Shaping a nanobody against a bacterial globin domain

The target is a globin domain-containing protein from Rhodobacterales. The site considered here is a largely helical surface that mixes nonpolar side chains with polar and charged ones. All structures and binding effects described below come from prediction, not measurement.

Target sequence: MDHKQIMLVRTSFDQVIKSRPELVEDFYTRLFVLHPELRPLFPASISAQADKLTATLQIALSSLDQLEGLTQILQDMGRMHRGYGVQDHQYQMVSEVLIDTLAAQLGSAWTVEVSAAWGTLLAFVTYEMIVGAACSA

Starting nanobody: QVQLVESGGGLVQPGGSLRLSCAASGSDYRLSTMGWYRQAPGEQRESVASMSSRGIANYADSVKGRFTISRDNAKNTVALQMNSLKPEDTAVYYCHAIYAEGFFLEKYWGQGTQVTVSS

Here is the predicted structure of the unmutated complex.
């Protein structure tokens, strides 16, 4: 990702969270409506989960200018998700729901450039988590 | 909840050495990444060195060959051996750790320890 894309992702996320603090709860609602088979991969409490995921996204976005460190973190998470039974194709399903949730909240602020930046980020995240899952040891 | 406890900072002459140490307490869980950042007066905090739970180390270009990071996963400790110290290394050094579980990350910082390299 180049610097412009990093700033687009950070700025759009800050805007969404400012206007809709419940974004991540919206994400989980949409995710489990569209993909109910994923529900067993997640803890019983959505509220606690939503707060943790918001913090996780903020940590990840703050790490975008230190890609070597972020890559290692993502690969560690991928290894852990393999142990939970998460399959490779499920990362794409989750990514699509997150993008749809962001787009719905941003409305006209969801430009082609913002969409491309988020797509690039989530493809990178998915790739590194899959690599981490394959490197079990 | 994790607490990071730092030690080993101080005053040293150029060309000297220091060893920083950091222990994580309050959790028996293995941290994903442990490492060190530094911040000089008037500057932004910058990464110095990090080590993943698998032992993969990363260094800032400015410290490669002079600093060595090591980690004991069983004790959740990380150390930074700093050799051939320069005045430009003068900063507050912060221990840093990332805990990863499931889909979640948590970031932890130590209190900072002053390293002063003065002729």
């Amino acid at each position: 990702m180049d610097h412009k894309q990093i700033m687009l992702v950070r700025t759009s996320f800050d805007q969404v969270i400012k206007s809709r603090p419940e974004l991540v709860e919206d994400f989980y609602t949409r995710l489990f409506v569209l993909h109910p088979e994923l529900r067993p991969l997640f803890p019983a409490s959505i509220s606690a989960q939503a707060d943790k995921l918001t913090a996780t996204l903020q940590i990840a976005l703050s790490s975008l200018d230190q890609l070597e460190g972020l890559t290692q973190i993502l690969q560690d998470m991928g290894r852990m998700h393999r142990g939970y039974g998460v399959q490779d194709h499920q990362y794409q399903m989750v990514s699509e729901v997150l993008i749809d949730t962001l787009a719905a909240q941003l409305g006209s602020a969801w430009t082609v450039e913002v969409s491309a930046a988020w797509g690039t980020l989530l493809a990178f995240v998915t790739y590194e988590m899959i690599v981490g899952a394959a490197c079990s040891a | 909840q994790v607490q990071l406890v730092e030690s080993g900072g101080g005053l040293v002459q150029p060309g000297g050495s220091l060893r920083l140490s950091c222990a994580a307490s309050g959790s028996d869980y293995r941290l994903s990444t442990m490492g060190w950042y530094r911040q000089a007066p008037g500057e932004q905090r910058e990464s110095v060195a990090s080590m993943s739970s698998r032992g993969i180390a990363n260094y800032a270009d400015s410290v490669k060959g002079r600093f060595t990071i090591s980690r004991d996963n069983a004790k959740n400790t990380v150390a930074l051996q700093m050799n051939s110290l320069k005045p430009e290394d003068t900063a507050v050094y912060y221990c840093h750790a990332i805990y990863a579980e499931g889909f979640f990350l948590e970031k932890y910082w130590g209190q900072g320890t002053q390293v002063t390299v003065s002729s």

Residues are numbered sequentially along each chain, not by an antibody scheme. Each step mutates the binder and is compared with the baseline, the best design so far.

Step 1 changes S to R at position 52 in CDR2 and L to K at position 105 in CDR3. The serine rests against target Q72, while the leucine contacts target T56, I59, I73 and M77 and hydrogen-bonds through its backbone to that threonine. Applied to this binder, the pair is predicted to be detrimental to binding. No reliable pose emerges; placing a charge on a mostly nonpolar patch is a plausible cause.

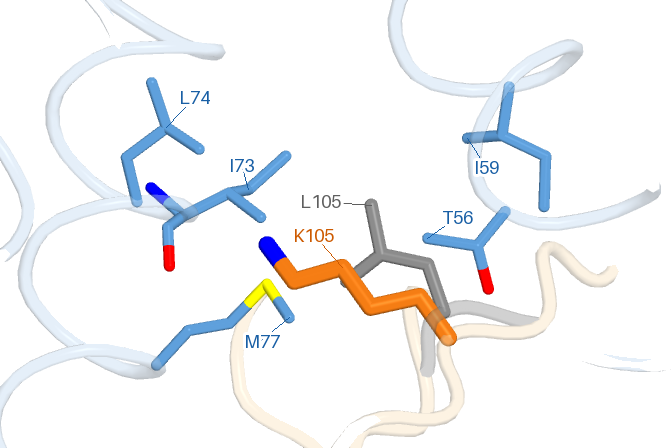
L to K at position 105, overlaid on the earlier pose near target T56, I59, I73 and M77, with the old side chain gray, the new one orange and target residues blue. The close-ups each come from a single predicted structure, whose polar contacts are dashed; the description keeps to bonds found in a majority of the models.

Step 2 changes F to M at position 103 and F to T at position 104. These CDR3 rings lie against target F42 and H81, and target Q49, K52 and L53, respectively. In the modelled complex, the variant reduces affinity. Its placement is uncertain, perhaps because two broad packing surfaces disappear together.

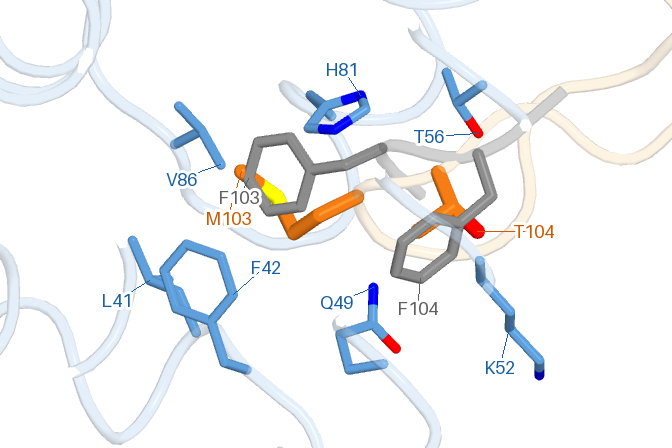
F to M at position 103 and F to T at position 104, with target F42, Q49, K52 and H81.

Step 3 changes S to F at position 52, I to T at position 56 and A to L at position 100. The first two residues, in CDR2, contact target Q72; the CDR3 alanine only grazes target M77 and M80. The predicted direction of binding is upward, and all three mutations are kept. Binder F52 covers target E68 and G69, binder T56 hydrogen-bonds to target E68 and Q72, and binder L100 meets target D76, M77 and M80. Binder S53 and R54 gain hydrogen bonds to target Q72, although binder S32 loses one to target D76. Fuller packing and better-matched polar groups probably both contribute.

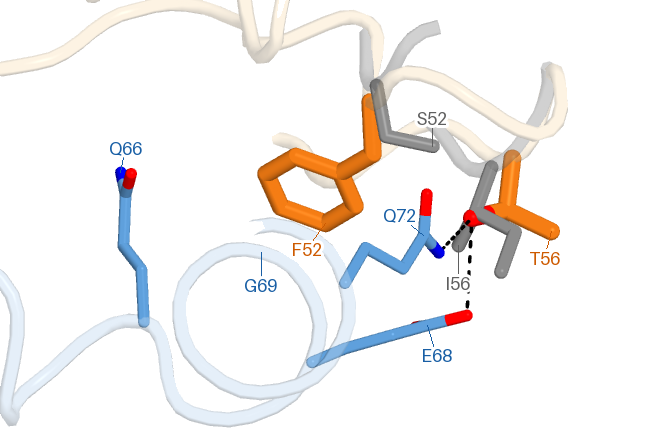
S to F at position 52 and I to T at position 56, with the old binder overlaid on the new pose near target E68, G69 and Q72.

Step 4 changes Y to G at position 29 in CDR1, which has no stable target contact, and G to N at position 102 in CDR3, which brushes target M80. The result is a computed improvement and becomes the baseline. Binder N102 hydrogen-bonds to target Y84, and binder F52 extends its packing to target Q66. The new bond may explain the gain, though an indirect effect of the still noncontacting position 29 remains possible.

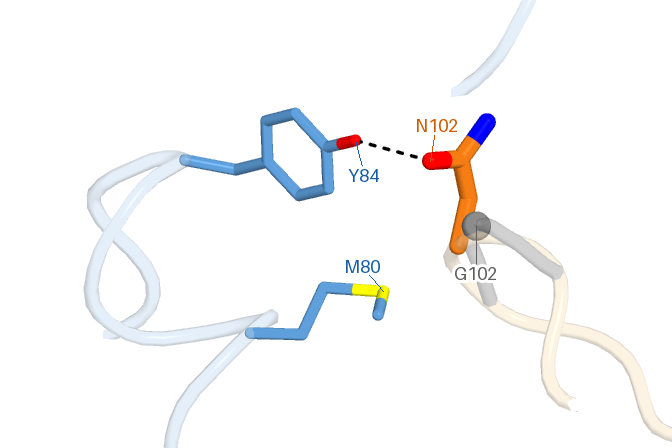
G to N at position 102, beside target M80 and Y84.

Step 5 changes N to T at position 58, F to G at position 103 and K to S at position 107. The CDR2 asparagine grazes target Q66, the phenylalanine now lies against target H81 and Y84, and the CDR3 lysine contacts target I59 and hydrogen-bonds to target S62. This mutant is expected to bind less tightly than the baseline. Binder T58 remains peripheral, S107 keeps only the contact with target I59, and F52 loses target E68. The glycine merely skims its neighbours, suggesting a cost in aromatic packing.

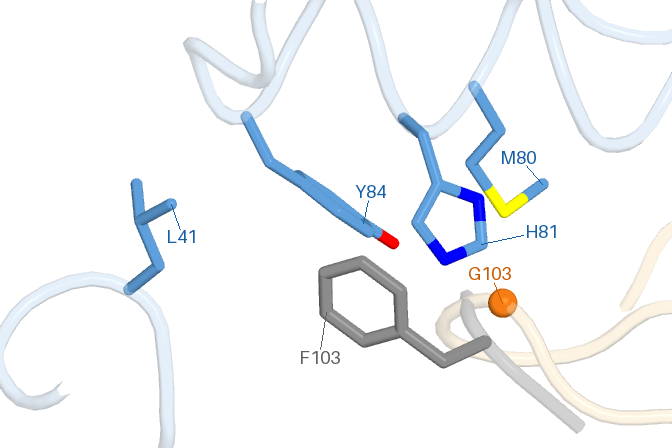
F to G at position 103, near target M80, H81 and Y84.

Step 6 changes only F to G at position 103 and K to S at position 107, removing the same ring and lysine from their target partners. The modelled interaction is undermined. Both replacements make only faint contact, binder S47 and S50 lose hydrogen bonds to target Q66, and binder F52 again leaves target E68. The loosening thus appears to spread beyond CDR3.

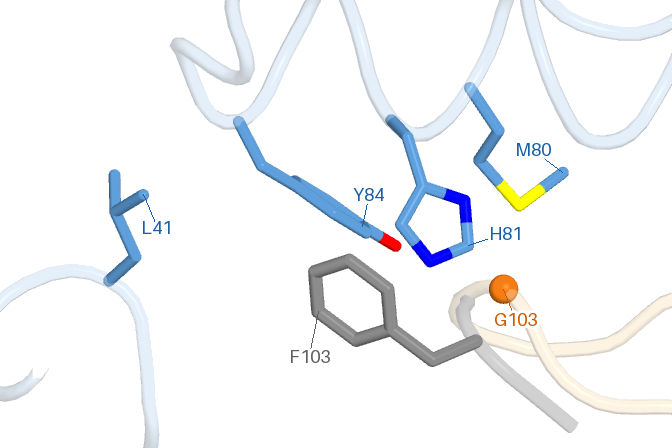
F to G at position 103, with target L41, H81 and Y84.

Step 7 changes N to F at position 58, F to R at position 103 and L to M at position 105. These residues respectively graze target Q66, contact target H81 and Y84, and occupy the patch around target I59 and I73. The combination is predicted to be severely detrimental to binding. Without a dependable pose, no single mutation can be blamed, although two well-packed side chains give way to more flexible ones.

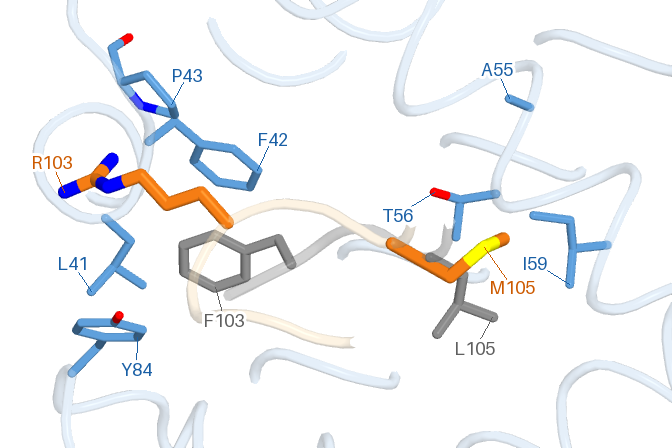
L to M at position 105 and F to R at position 103, overlaid on the earlier pose near target F42, T56, I59 and Y84.

Step 8 changes N to T at position 58, at the fringe of target Q66, and K to S at position 107, beside target I59 and S62. The variant enhances computed affinity, and both mutations are carried forward. The threonine still scarcely reaches the target and the serine retains only target I59, so the contacts do not explain the gain. Step 5 differs solely by its glycine at position 103, which implicates that mutation in the earlier decline.

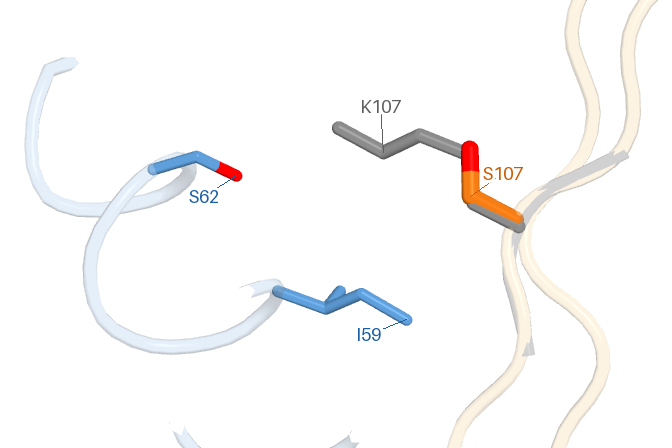
K to S at position 107, beside target I59 and S62.

Step 9 changes F to Y at both positions 52 and 103, whose rings contact target Q66, E68 and G69, and target H81 and Y84, respectively. Predicted binding moves sharply downward. Binder Y103 keeps the same partners, but Y52 hydrogen-bonds to target Q66 and settles against target G69 and Q72. Binder S53 loses its bonds to target Q72, and binder T56 its bond to target E68. The hydroxyl at position 52 may gain one bond at the expense of a network.

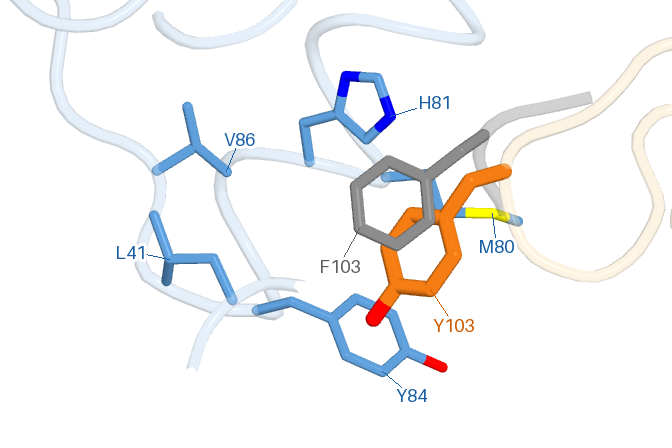
F to Y at position 103, near target M80, H81 and Y84.

Step 10 changes R to E at position 30 in CDR1, which brushes target M80, and F to G at position 103, which rests on target H81 and Y84. The result is a computed regression from the baseline. Binder E30 forms a salt bridge with target R79 but also approaches the negative target D76, where repulsion may offset the benefit. The glycine backbone bonds to target Y84, while binder F52 and I98 lose contact with target E68 and I73, respectively.

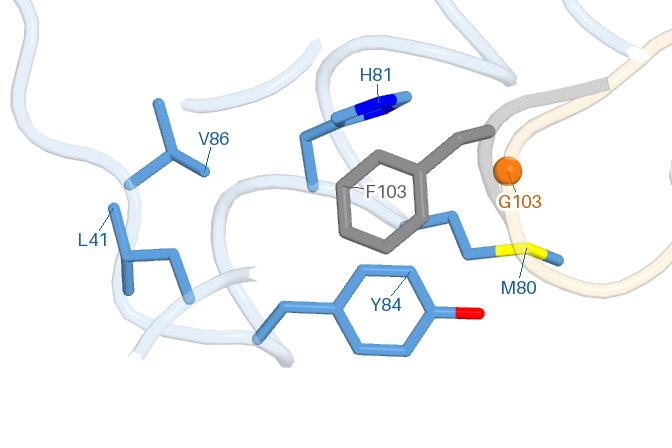
F to G at position 103, with target H81, Y84 and V86.

Step 11 changes L to I at position 100, L to F at position 105 and S to L at position 107. The first contacts target D76, M77 and M80, the second target T56, I59, I73 and M77, and the third target I59. This mutant is expected to bind far less tightly than the baseline. No convincing pose is found. All three replacements are hydrophobic, suggesting that shape and size matter as well as nonpolar character.

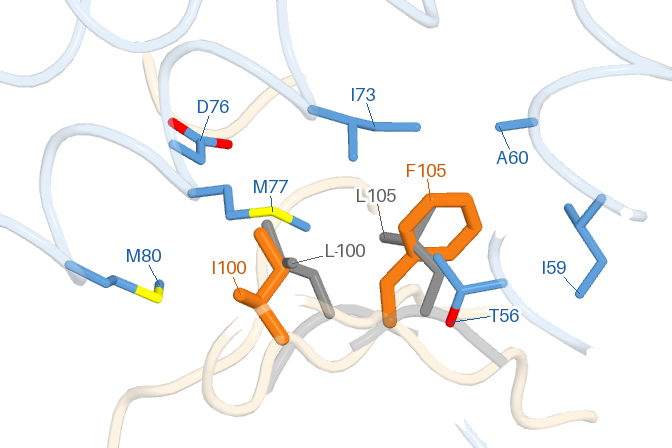
L to F at position 105 and L to I at position 100, near target I59, I73, M77 and M80.

Step 12 changes E to D at position 101 in CDR3, which grazes target M80, and F to G at position 103, against target H81 and Y84. The modelled interaction is reinforced, and the pair enters the baseline. Binder D101 has no stable contact and G103 only light ones; binder N102 gains a backbone hydrogen bond to target Y84, while binder R54 loses a bond to target Q75. Because this glycine accompanies declines in steps 5, 6 and 10, its effect seems to depend on context. With the shorter neighbouring acid, it may let the loop settle differently.

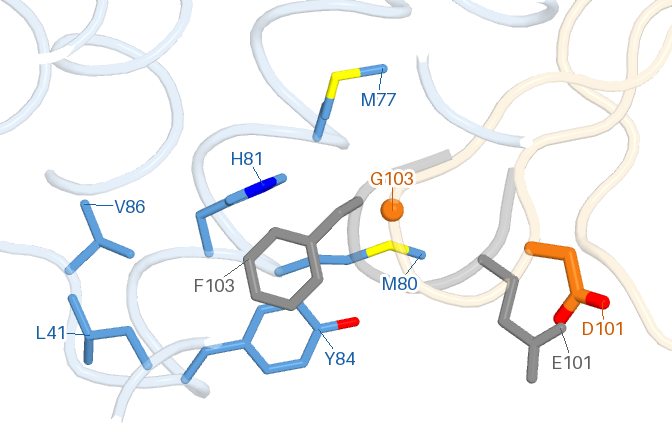
F to G at position 103 and E to D at position 101, near target M80, H81 and Y84.

Step 13 changes L to Y at position 100, against target D76, M77 and M80, and S to L at position 107, against target I59. The pair is predicted to be highly detrimental to binding. The complex cannot be placed with confidence. Either larger residue could crowd the interface, and leucine at position 107 is shared with step 11.

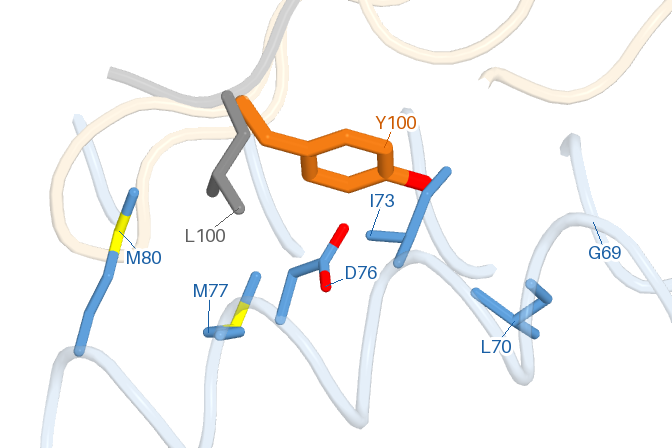
L to Y at position 100, overlaid on the earlier pose near target I73, D76, M77 and M80.

Step 14 changes S to E at position 50 in CDR2, a hydrogen-bond partner of target Q66, and S to D at position 107, beside target I59. The variant greatly reduces computed affinity. The pose shifts, bringing binder E50 to target H35 and binder D107 to target V33, and breaking the salt bridge between binder R54 and target D76. The original site probably accommodates one or both acids poorly.

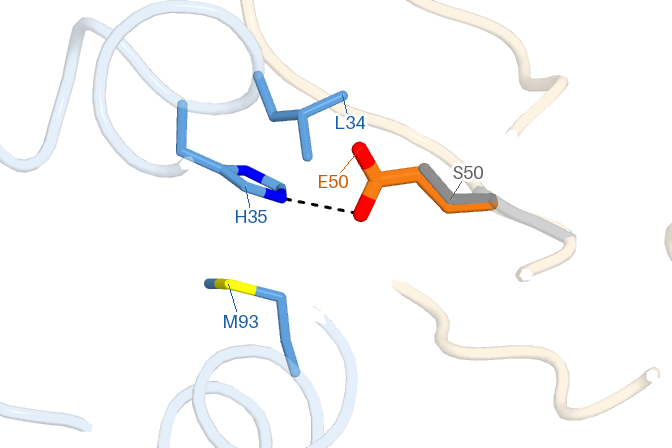
S to E at position 50, with the old binder overlaid on the new pose near target L34, H35 and M93.

Step 15 changes N to T at position 102, whose backbone bonds to target Y84, and G to Q at position 103, which skims target M77, M80, H81 and Y84. The predicted direction of binding is downward. Binder Q103 contacts and hydrogen-bonds to target H81, and binder R54 regains target Q75, but binder T102 loses the bond to target Y84. The loop's backbone geometry may matter more than the added contacts.

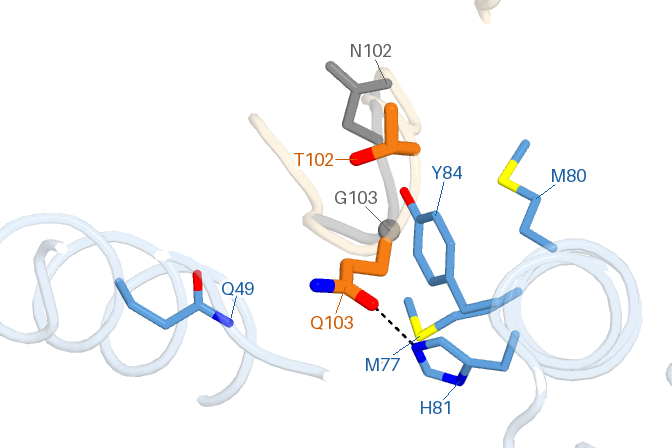
G to Q at position 103 and N to T at position 102, near target M80, H81 and Y84.

Step 16 changes F to Q at position 52, over target Q66, E68 and G69, and L to V at position 100, against target D76, M77 and M80. The result is a large computed regression. Binder Q52 hydrogen-bonds to target E68, T71 and Q72, and V100 trades target D76 for I73. However, binder T56 loses both its hydrogen bonds and R54 its salt bridge. As in step 9, new polar contacts at position 52 seem to displace a more useful arrangement.

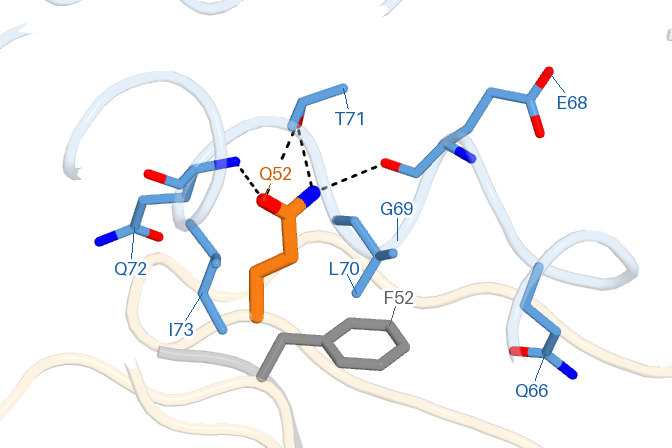
F to Q at position 52, near target E68, G69, T71 and Q72.

The best design is that of step 12, which accumulates the mutations of steps 3, 4, 8 and 12. It is predicted to bind far better than the starting nanobody, with moderate confidence in the interface.

Final nanobody: QVQLVESGGGLVQPGGSLRLSCAASGSDGRLSTMGWYRQAPGEQRESVASMFSRGTATYADSVKGRFTISRDNAKNTVALQMNSLKPEDTAVYYCHAIYLDNGFLESYWGQGTQVTVSS

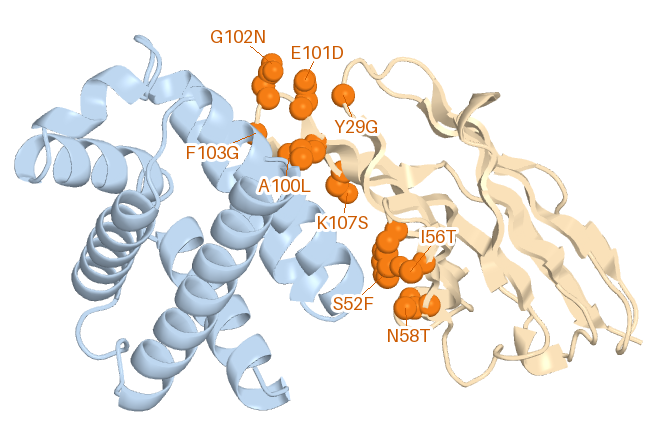
The final complex, with the target pale blue, the binder pale orange and side chains that differ from the start as orange spheres.

The predictions favor a nonpolar CDR3 core, with binder L100 and L105 covering target I59, I73, M77 and M80, and binder F104 against target Q49, K52 and L53. They favor a small serine at position 107, and a D101, N102, G103 loop whose backbone reaches target Y84. In CDR2, they favor phenylalanine at position 52 over target G69, surrounded by small hydrogen-bonding residues: binder S50 for target Q66, and binder S53 and T56 for target Q72 and E68. Binder R30 and R54 complement target D76. Since every mutation is tested in combination, individual preferences remain inferences. The changes to avoid appear to be polar replacements at position 52, reshaping or charging the two leucines, leucine at position 107, acids at positions 30, 50 and 107, and removing the ring at position 103 without also adjusting its loop.